# Antibody variants against a DUF1214 domain-containing protein

The surface covered by this antibody Fv lay on a DUF1214 domain-containing protein from Pseudomonadota. It consisted of tyrosine-rich strands bordered by loops bearing polar, charged and aromatic side chains. All structures and binding effects described here were computed, and none was measured.

Target sequence: MPLPHNWTTVRNGAQFGTDYFTRTAVAKSNIYVNKPNEATYFYQDLDDTGARLNGSKRYTVTFDKGGPPVKGFWSLTLYDADHFFAPNEINRYSVGTKNKDLQPNSDGTLTIYVQPDAPSDPVQRANWLPSPKGADFSLYVRTYWPEQAILDGQWSPPAVKPVST

Starting design: VH: EVQLVQSGAEVKKPGESLKISCKGSGYTFTKYALGWVRQMPGKGLEWMGMILPSSLKTYYSEKFKVQVTISADKSISTAYLQWSSLKASDTAMYYCARYALPIMPPLQYWGQGTLVTVSS VL: DIVMTQTPLSLSVTPGQPASISCRSSQSLDNENGPDPLHWYLQKPGQSPQLLIYETFLRASGVPDRFSGSGSGTDFTLKISRVEAEDVGVYYCMQGLQLPLTFGQGTKVEIK

The predicted pose of the binder on its target:
């Protein structure tokens, strides 16, 4: 199902036969008491105008202060149209909690620059997620040990905004 | 609900060809990779290879690369595992499994398995 | 290829007692994009394998909290805090870091 800003939620659920796992647990539980062992994923093929994400354009993704509301980890990952990592000159395929060099904005928000060429500004270049030049791509946000706002659907990833120039 | 339904058990002789199927439903078939896993009688699990149904690109474990062909028909949401010339050592249970993310494990959904028996 | 080695290969457990299964990889499973991609499956007798734990410690939907996963790099553990009769079967670890995907040999868990 689409979410705000055209994101779609992907929930990882598995069902064994009838012994451990119930059919009602195939989807996410409405009540989760064990948050350390939970993940919620979001994917996006489209920008905030509904156009297909493509490396002929540049985009920004701006997270609120503190990033996605997780107690664990988060990442924003880019895949090509066949859902492989897109080769790039800096071998960067994701940004998130494991990237210690990301530079927040002065208001504490974090802007990721999704574009095929390195940003000329050094601060923006630190937050660069390379896209495949002239080719379609997709973005995934993965959240681990999500806080309640993610689990109950009140939070979603920010808009993928095309840059006009 | 995601379901993977495999074709029925097969009894074959050495040298015969075989094509078994795995039909996916309850999801967009072309969005997720689908893998094949072999389990010889009394043995563990072996990943054989996978297919990306959108592009039909295939990836094989080196052990199986020349022994089987993986394919798909996206118009009917079905993947295939195929032998041109079966051997007795191909006797095994074969599972299809869908990846949790488009190309990333874990193998989240599993078919019921297809038992292939090859005996003279 | 990354070789996955499970110990023990067989485990006989009194109901209500804990069990622990080790899985080691021939090279590090460190993952720049998230948790180490080490997954655990349970295959109950006569059934297809089913996902139990993914990405080292995340429980699949509906998996009881008596199952937990831990580890990093090359050394991983599945624990069952109190084994029940329905937990019998063969447990497999699998690395998801690179192709070919590879499984451990399996650990058969039985009730004593």
């Amino acid at each position: 199902m689409p979410l705000p800003h055209n994101w779609t939620t992907v929930r990882n659920g598995a069902q064994f036969g009838t012994d451990y796992f119930t059919r009602t647990a195939v989807a996410k539980s409405n009540i989760y008491v064990n948050k350390p062992n939970e993940a919620t994923y979001f994917y996006q093929d489209l920008d905030d105008t509904g156009a297909r994400l493509n490396g002929s354009k540049r985009y920004t993704v701006t997270f609120d202060k503190g990033g996605p509301p997780v107690k664990g980890f988060w990442s924003l990952t880019l895949y090509d149209a066949d859902h492989f990592f897109a080769p790039n000159e800096i071998n960067r395929y994701s940004v998130g909690t494991k990237n210690k060099d990301l530079q927040p904005n002065s208001d504490g928000t974090l802007t990721i620059y999704v574009q095929p060429d390195a940003p000329s500004d050094p601060v923006q270049r630190a937050n660069w997620l390379p896209s495949p030049k002239g080719a379609d791509f997709s973005l995934y946000v993965r959240t681990y040990w999500p806080e309640q706002a993610i689990l109950d659907g009140q939070w979603s990833p920010p808009a993928v905004k095309p840059v006009s120039t | 609900e995601v379901q993977l339904v495999q074709s029925g058990a097969e009894v074959k002789k050495p040298g015969e060809s075989l094509k078994i199927s795995c039909k996916g439903s309850g999801y967009t078939f072309t969005k997720y990779a689908l893998g094949w896993v072999r389990q010889m009688p009394g043995k563990g699990l072996e990943w054989m290879g996978m297919i990306l149904p959108s592009s039909l690109k295939t990836y094989y474990s080196e052990k199986f690369k020349v022994q089987v062909t993986i394919s798909a028909d996206k118009s009917i949401s079905t993947a295939y595992l195929q032998w041109s010339s079966l051997k007795a050592s191909d006797t095994a249970m074969y599972y299809c499994a869908r990846y949790a993310l488009p190309i990333m494990p874990p193998l989240q959904y599993w078919g019921q398995g297809t038992l292939v028996t090859v005996s003279s | 290829d990354i070789v996955m080695t499970q110990t023990p290969l067989s485990l006989s457990v009194t109901p209500g007692q804990p069990a622990s299964i080790s899985c080691r990889s021939s090279q590090s499973l460190d993952n720049e994009n998230g948790p180490d991609p080490l997954h655990w499956y349970l295959q109950k007798p006569g059934q297809s394998p089913q996902l139990l734990i993914y990405e080292t410690f995340l429980r699949a939907s509906g998996v009881p909290d008596r199952f937990s996963g831990s580890g990093s790099g090359t050394d991983f553990t599945l624990k069952i805090s109190r084994v029940e009769a329905e937990d019998v079967g063969v447990y497999y670890c699998m690395q998801g870091l690179q192709l070919p995907l590879t499984f451990g040999q399996g650990t058969k868990v039985e009730i004593k």

Numbering runs sequentially along each chain. Binder residues carry the prefix VH or VL, and unprefixed residues belong to the target. Each step was compared with the reference, the highest-ranked design up to that point, initially the starting design.

## Step 1: VH Q108L

VH Q108L, in CDR-H3, left the ranking about the same and was not kept. The glutamine had only grazed target R11, N12 and G13, and leucine made no lasting contact, so there was apparently little to lose.

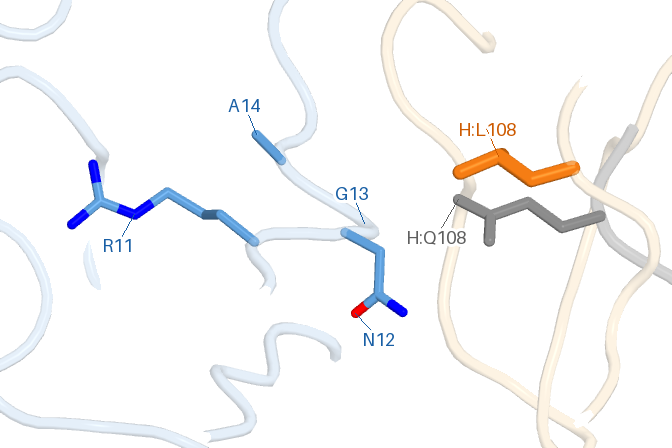
VH Q108L beside target R11 to A14, with the old side chain gray, the new one orange and target residues blue. Only one of the repeated predictions is pictured each time, with dashes for its possible hydrogen bonds; some don't hold up in repeat predictions, and the text doesn't count them.

## Step 2: VL G34L

With VL G34L, in CDR-L1, the design was predicted to bind far more tightly and became the reference. Glycine had made a backbone hydrogen bond to target K98, whereas leucine lay against R142. The pose shifted, VL E32 met Y93, and VL N33 gained hydrogen bonds to N99 and the K98 backbone. The gain probably came both from covering surface that glycine could not reach and from reseating the loop.

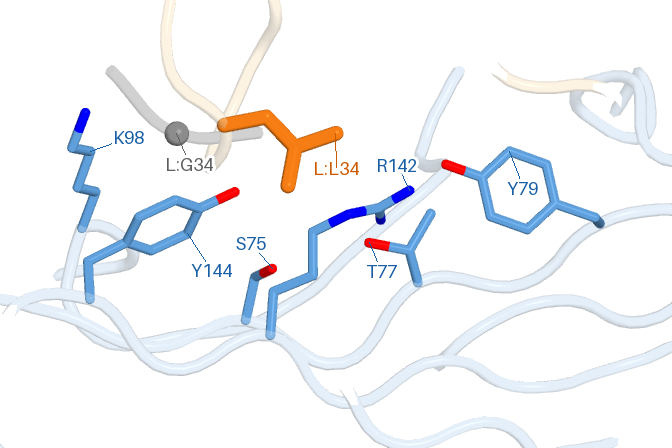
VL G34L with target S75, T77, Y79, K98, R142 and Y144.

## Step 3: VH P102L and VL R59F

Pairing VH P102L in CDR-H3 with VL R59F in CDR-L2 made no clear difference to predicted binding, and neither was retained. Leucine kept the proline's contacts with target Y43 and H83 but lost Y140, while phenylalanine, like arginine before it, only brushed N37. In the shifted pose VH L101 also left Y140 and VL N33 reached V95, so gains and losses may have balanced.

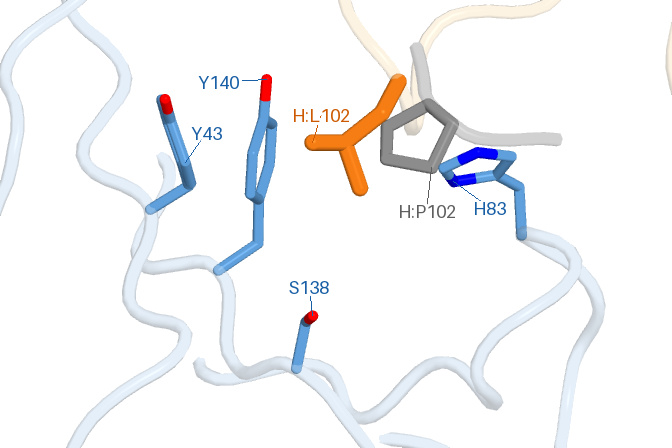
VH P102L with target Y43, H83, S138 and Y140.

## Step 4: VH M104V and VL N33S

The variant with VH M104V in CDR-H3 and VL N33S in CDR-L1 ranked lower and was dropped. Valine preserved the methionine's contact with target Y79. Serine still hydrogen-bonded to S94 and touched K98, but lost the asparagine's bonds to N99 and the K98 backbone. A short hydroxyl cannot bridge as many partners as an amide, a plausible cause, although neither mutation was tested alone.

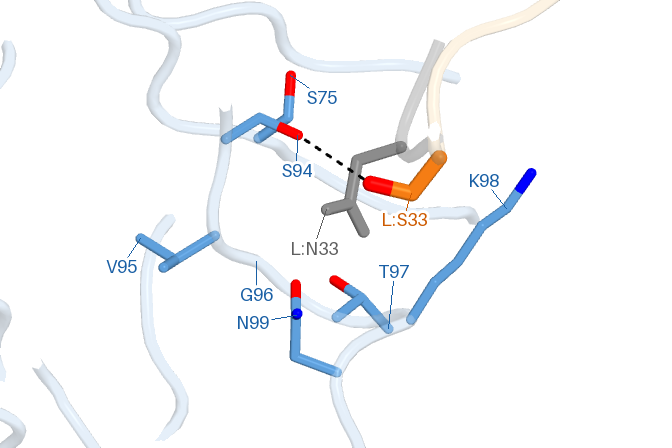
VL N33S with target S75 and the stretch from S94 to N99.

## Step 5: VL R59V

VL R59V, in CDR-L2, ranked level with the reference, which stayed in place. Arginine had skimmed target G13, A14 and N37, and valine was similarly peripheral, near N12 and N37. New contacts of VH Y109 with Q15 and VL F57 with F73 brought no evident benefit.

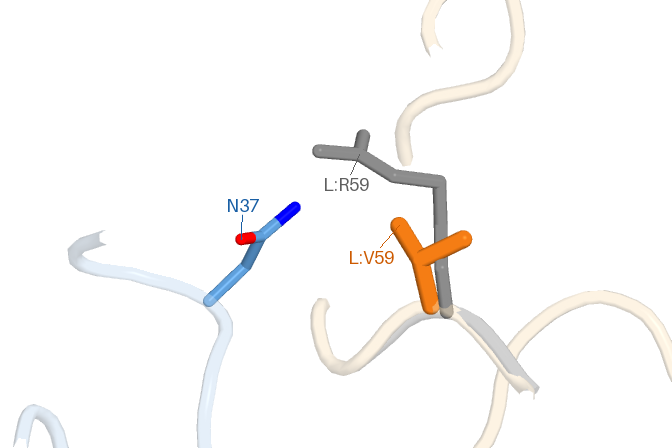
VL R59V near target N37, with the old binder superimposed on the new pose.

## Step 6: VH K57L

The modelled interaction got weaker with VH K57L, in CDR-H2, so lysine stayed. It had formed a salt bridge with target D82, which uncharged leucine could not replace. The pose also moved, bringing VH A100 and VH Q108 onto F16 but breaking contacts with Y140, Y93 and N12. The lost charge pair was the simplest explanation.

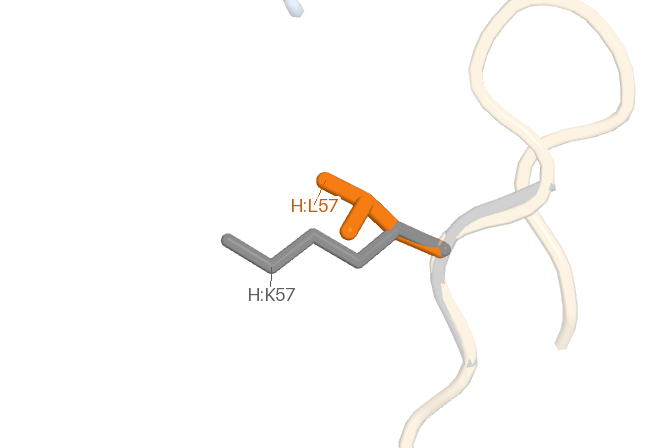
VH K57L, with the old binder superimposed on the new pose and no target residue near enough to draw.

## Step 7: VL E55W

VL E55W, in CDR-L2, was expected to hurt binding severely and was rejected. Glutamate had hydrogen-bonded to target Y41 and Y144. The tryptophan variant could not be placed reliably, leaving its contacts uncertain. A bulky indole cannot accept hydrogen bonds as a carboxylate does, and it may also have crowded the tyrosines.

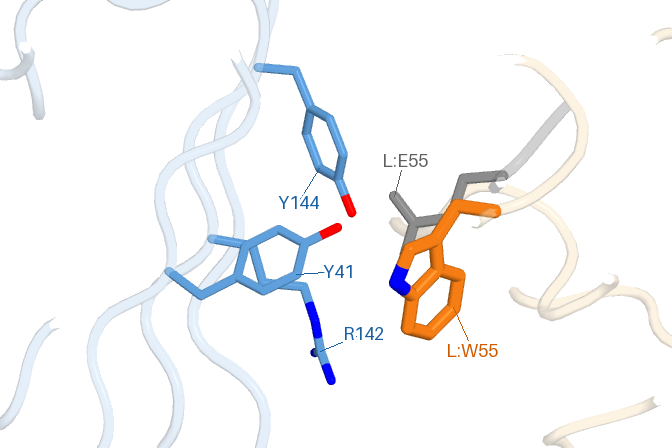
VL E55W with target Y41, R142 and Y144.

## Step 8: VL N33E and VL L58W

Together, VL N33E in CDR-L1 and VL L58W in CDR-L2 ranked far lower and were discarded. Glutamate held the bond to target S94 but, like serine earlier, lost those to N99 and the K98 backbone. Tryptophan kept the leucine's contacts with N37, A39 and Y144, exchanging E38 for F73. The shifted pose gave VL E55 a salt bridge to R142 but cost contacts elsewhere with Y93, N12 and N37. Lost hydrogen bonds, added bulk or both could have been responsible.

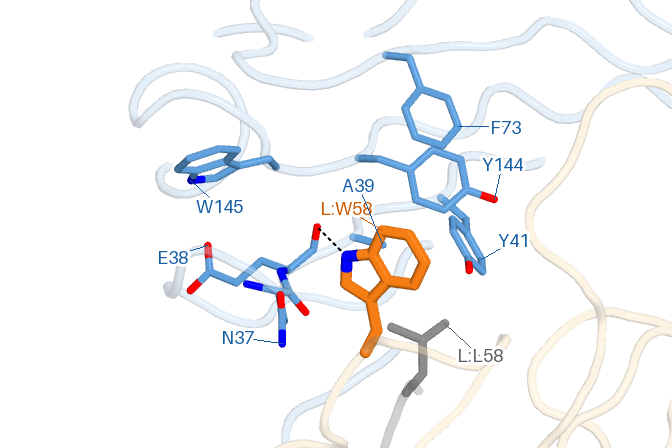
VL L58W among target N37, E38, A39, F73 and Y144.

## Step 9: VL Y54F

The framework mutation VL Y54F was predicted to be neutral and was not adopted. Tyrosine had hydrogen-bonded to the target N12 backbone and rested against N12 and Y41. Phenylalanine, lacking the hydroxyl, retained only a faint contact with Y41, which suggested that the bond contributed little.

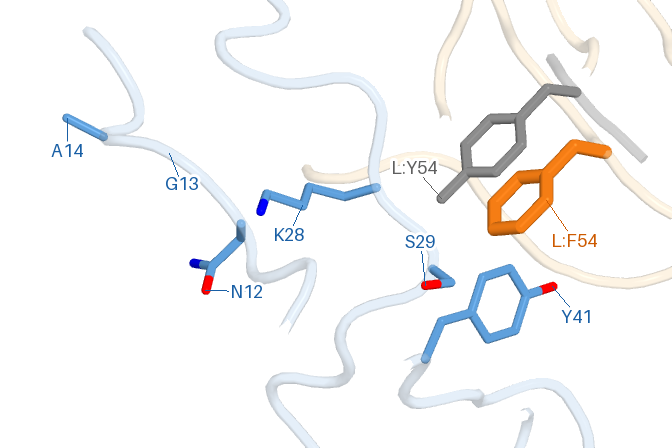
VL Y54F with target N12, G13, A14 and Y41.

## Step 10: VH L34I

VH L34I, in CDR-H1, did not appreciably change the ranking, and the reference stood. Although the pose shifted, neither isomer engaged the target consistently, as befitted a conservative swap outside the contact surface.

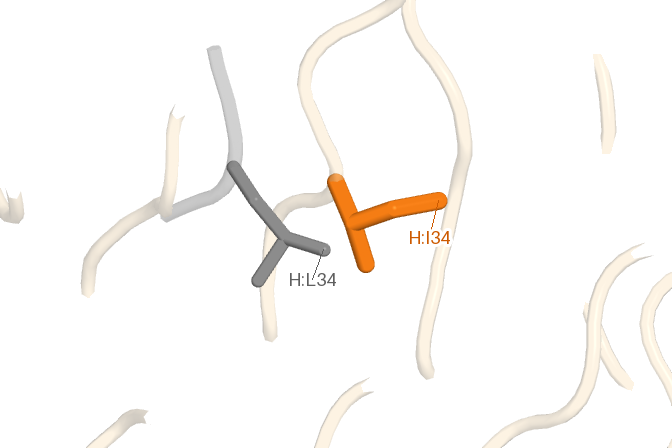
VH L34I, with no target residue near enough to draw.

## Step 11: VH L52S

With VH L52S, in CDR-H2, the design was predicted to bind more weakly and was set aside. Leucine had leaned against target D82, and the smaller serine found no stable partner. VH Q108 gained a bond to the Q15 backbone and VL S61 reached F16, while VL Y54 lost its bond to N12. Since that last bond had seemed dispensable in step 9, lost packing at D82 was the likelier cause.

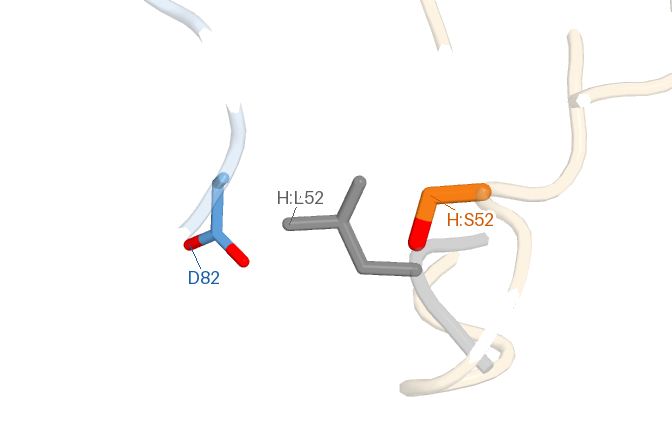
VH L52S beside target D82.

## Step 12: VH A33D and VL N31I

The combination of VH A33D in CDR-H1 and VL N31I in CDR-L1 ranked higher, and both entered the reference. Aspartate lightly touched target H83, where alanine had made no regular contact. Isoleucine settled against F85, which asparagine had only grazed. As the pose adjusted, VL E32 traded its Y93 contact for a backbone hydrogen bond to S94. A branched hydrocarbon suits an aromatic ring and a carboxylate can pair with histidine, so either mutation could have contributed.

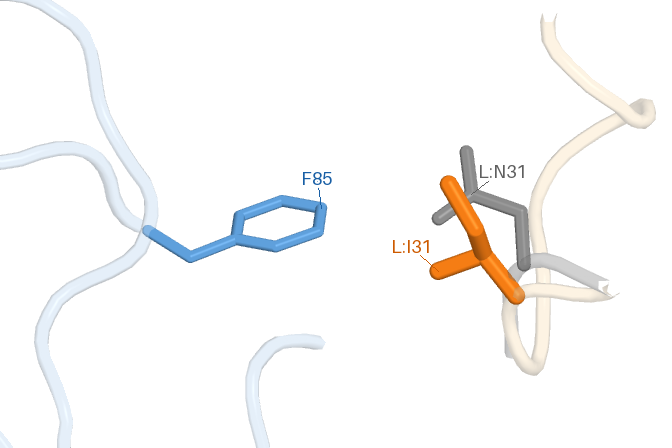
VL N31I beside target F85.

## Step 13: VH Q108E

VH Q108E, in CDR-H3, left the modelled interaction essentially unchanged and was not carried forward. Glutamine and glutamate both rested on target A14, whose methyl group offers nothing to a charge. The pose shifted and VL S61 bonded to the G17 backbone, without apparent advantage.

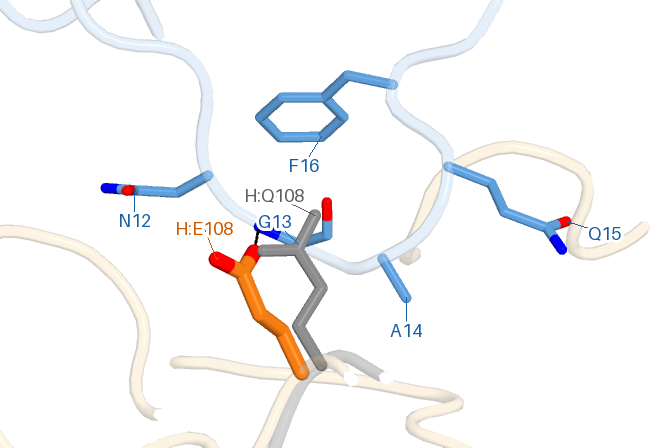
VH Q108E along target N12 to F16.

## Step 14: VH L52S and VL P35I

VH L52S in CDR-H2 with VL P35I in CDR-L1 was expected to hurt binding, and neither was kept. Serine again gave up target D82 and only brushed H83, while VH Y59 met D82 in the shifted pose. Isoleucine retained the proline's contacts with F73 and Y144. Step 11 suggested that the serine could account for the decline, leaving the isoleucine's own effect unresolved.

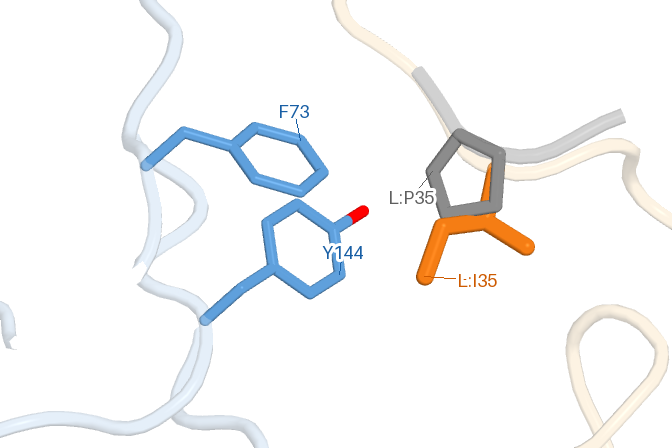
VL P35I with target F73 and Y144.

## Step 15: VH P105L

The modelled interaction got stronger with VH P105L, in CDR-H3, which joined the reference. Proline had made no persistent contact, and leucine only just reached target Y41 and R142. The pose moved, however, bringing VH L101 against Y41 and both VH K31 and VH P102 against Y43. The benefit may therefore have been indirect, with removal of the rigid proline letting the loop settle onto these tyrosines.

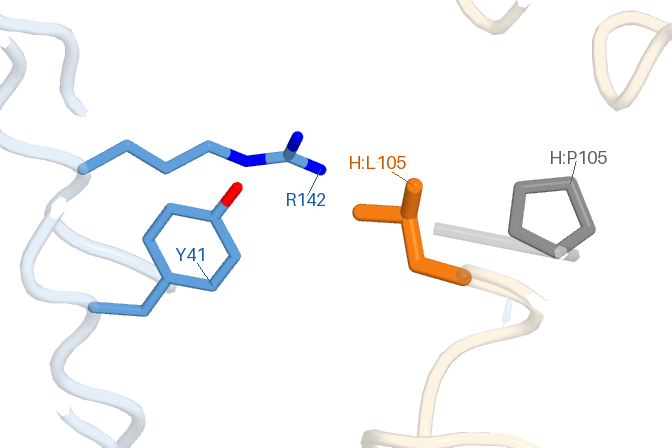
VH P105L with target Y41 and R142.

## Step 16: VH L101M

VH L101M, in CDR-H3, ranked alongside the reference and did not replace it. The longer, flexible methionine kept the leucine's contacts with target V10 and Y41 and added Y140, while VH K31 gained a salt bridge to D45. These added contacts did not explain the flat result.

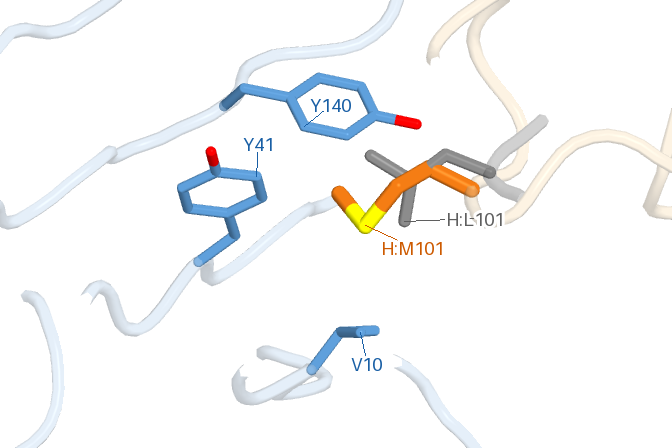
VH L101M with target V10, Y41 and Y140.

## Step 17: VL R59G

Predicted binding held steady with VL R59G, in CDR-L2, and the reference was retained. Arginine had by now come close to the similarly charged target K35. Glycine removed that pairing and only skimmed N12 and N37, while VL D65 formed a salt bridge with K35. Such charges may have mattered little at an edge where water could screen them.

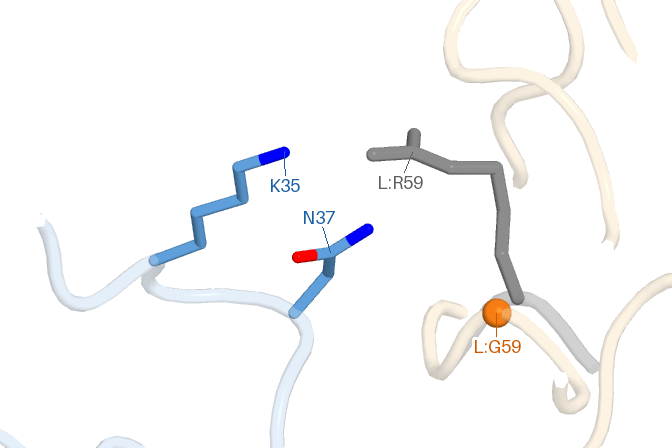
VL R59G with target K35 and N37.

## The overall best design

The design from step 15 was the best overall and was predicted to bind far more tightly than the start. It carried VL G34L, VH A33D, VL N31I and VH P105L, and its interface was modelled with confidence.

Final design: VH: EVQLVQSGAEVKKPGESLKISCKGSGYTFTKYDLGWVRQMPGKGLEWMGMILPSSLKTYYSEKFKVQVTISADKSISTAYLQWSSLKASDTAMYYCARYALPIMLPLQYWGQGTLVTVSS VL: DIVMTQTPLSLSVTPGQPASISCRSSQSLDIENLPDPLHWYLQKPGQSPQLLIYETFLRASGVPDRFSGSGSGTDFTLKISRVEAEDVGVYYCMQGLQLPLTFGQGTKVEIK

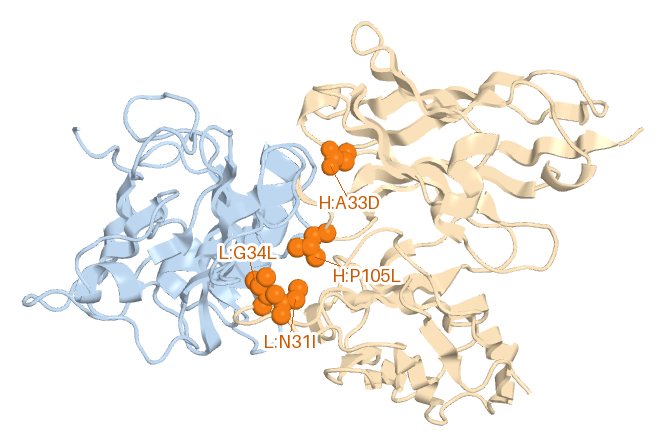
The final complex, with the target pale blue, the binder pale orange and side chains that differ from the start as orange spheres.

## What this target wants from a binder

On VL, the predictions favored leucine over glycine at position 34, against target R142 and F85. They also favored glutamate at VL 55, which finally bonded to Y41, Y144 and R142. Asparagine at VL 33 bridged S94, N99 and the K98 backbone, although its replacements were tested only alongside other mutations.

On VH, they favored a positive charge at position 57 and aliphatic bulk at 52, both facing target D82. Leucine was preferred to proline at VH 105, beside the hydrophobic stretch VH 101–104 that covered Y41, Y43, Y79, H83, F84 and Y140. Aspartate at VH 33, near H83, and isoleucine at VL 31, against F85, were supported only as a pair.

The predictions argued against tryptophan at VL 55, stripping away the contacts around target D82, and the combinations that replaced VL N33, especially the one with tryptophan at VL 58. The mutations tried at VH 34, 101 and 108 and at VL 54 and 59 made little predicted difference, even when they added contacts.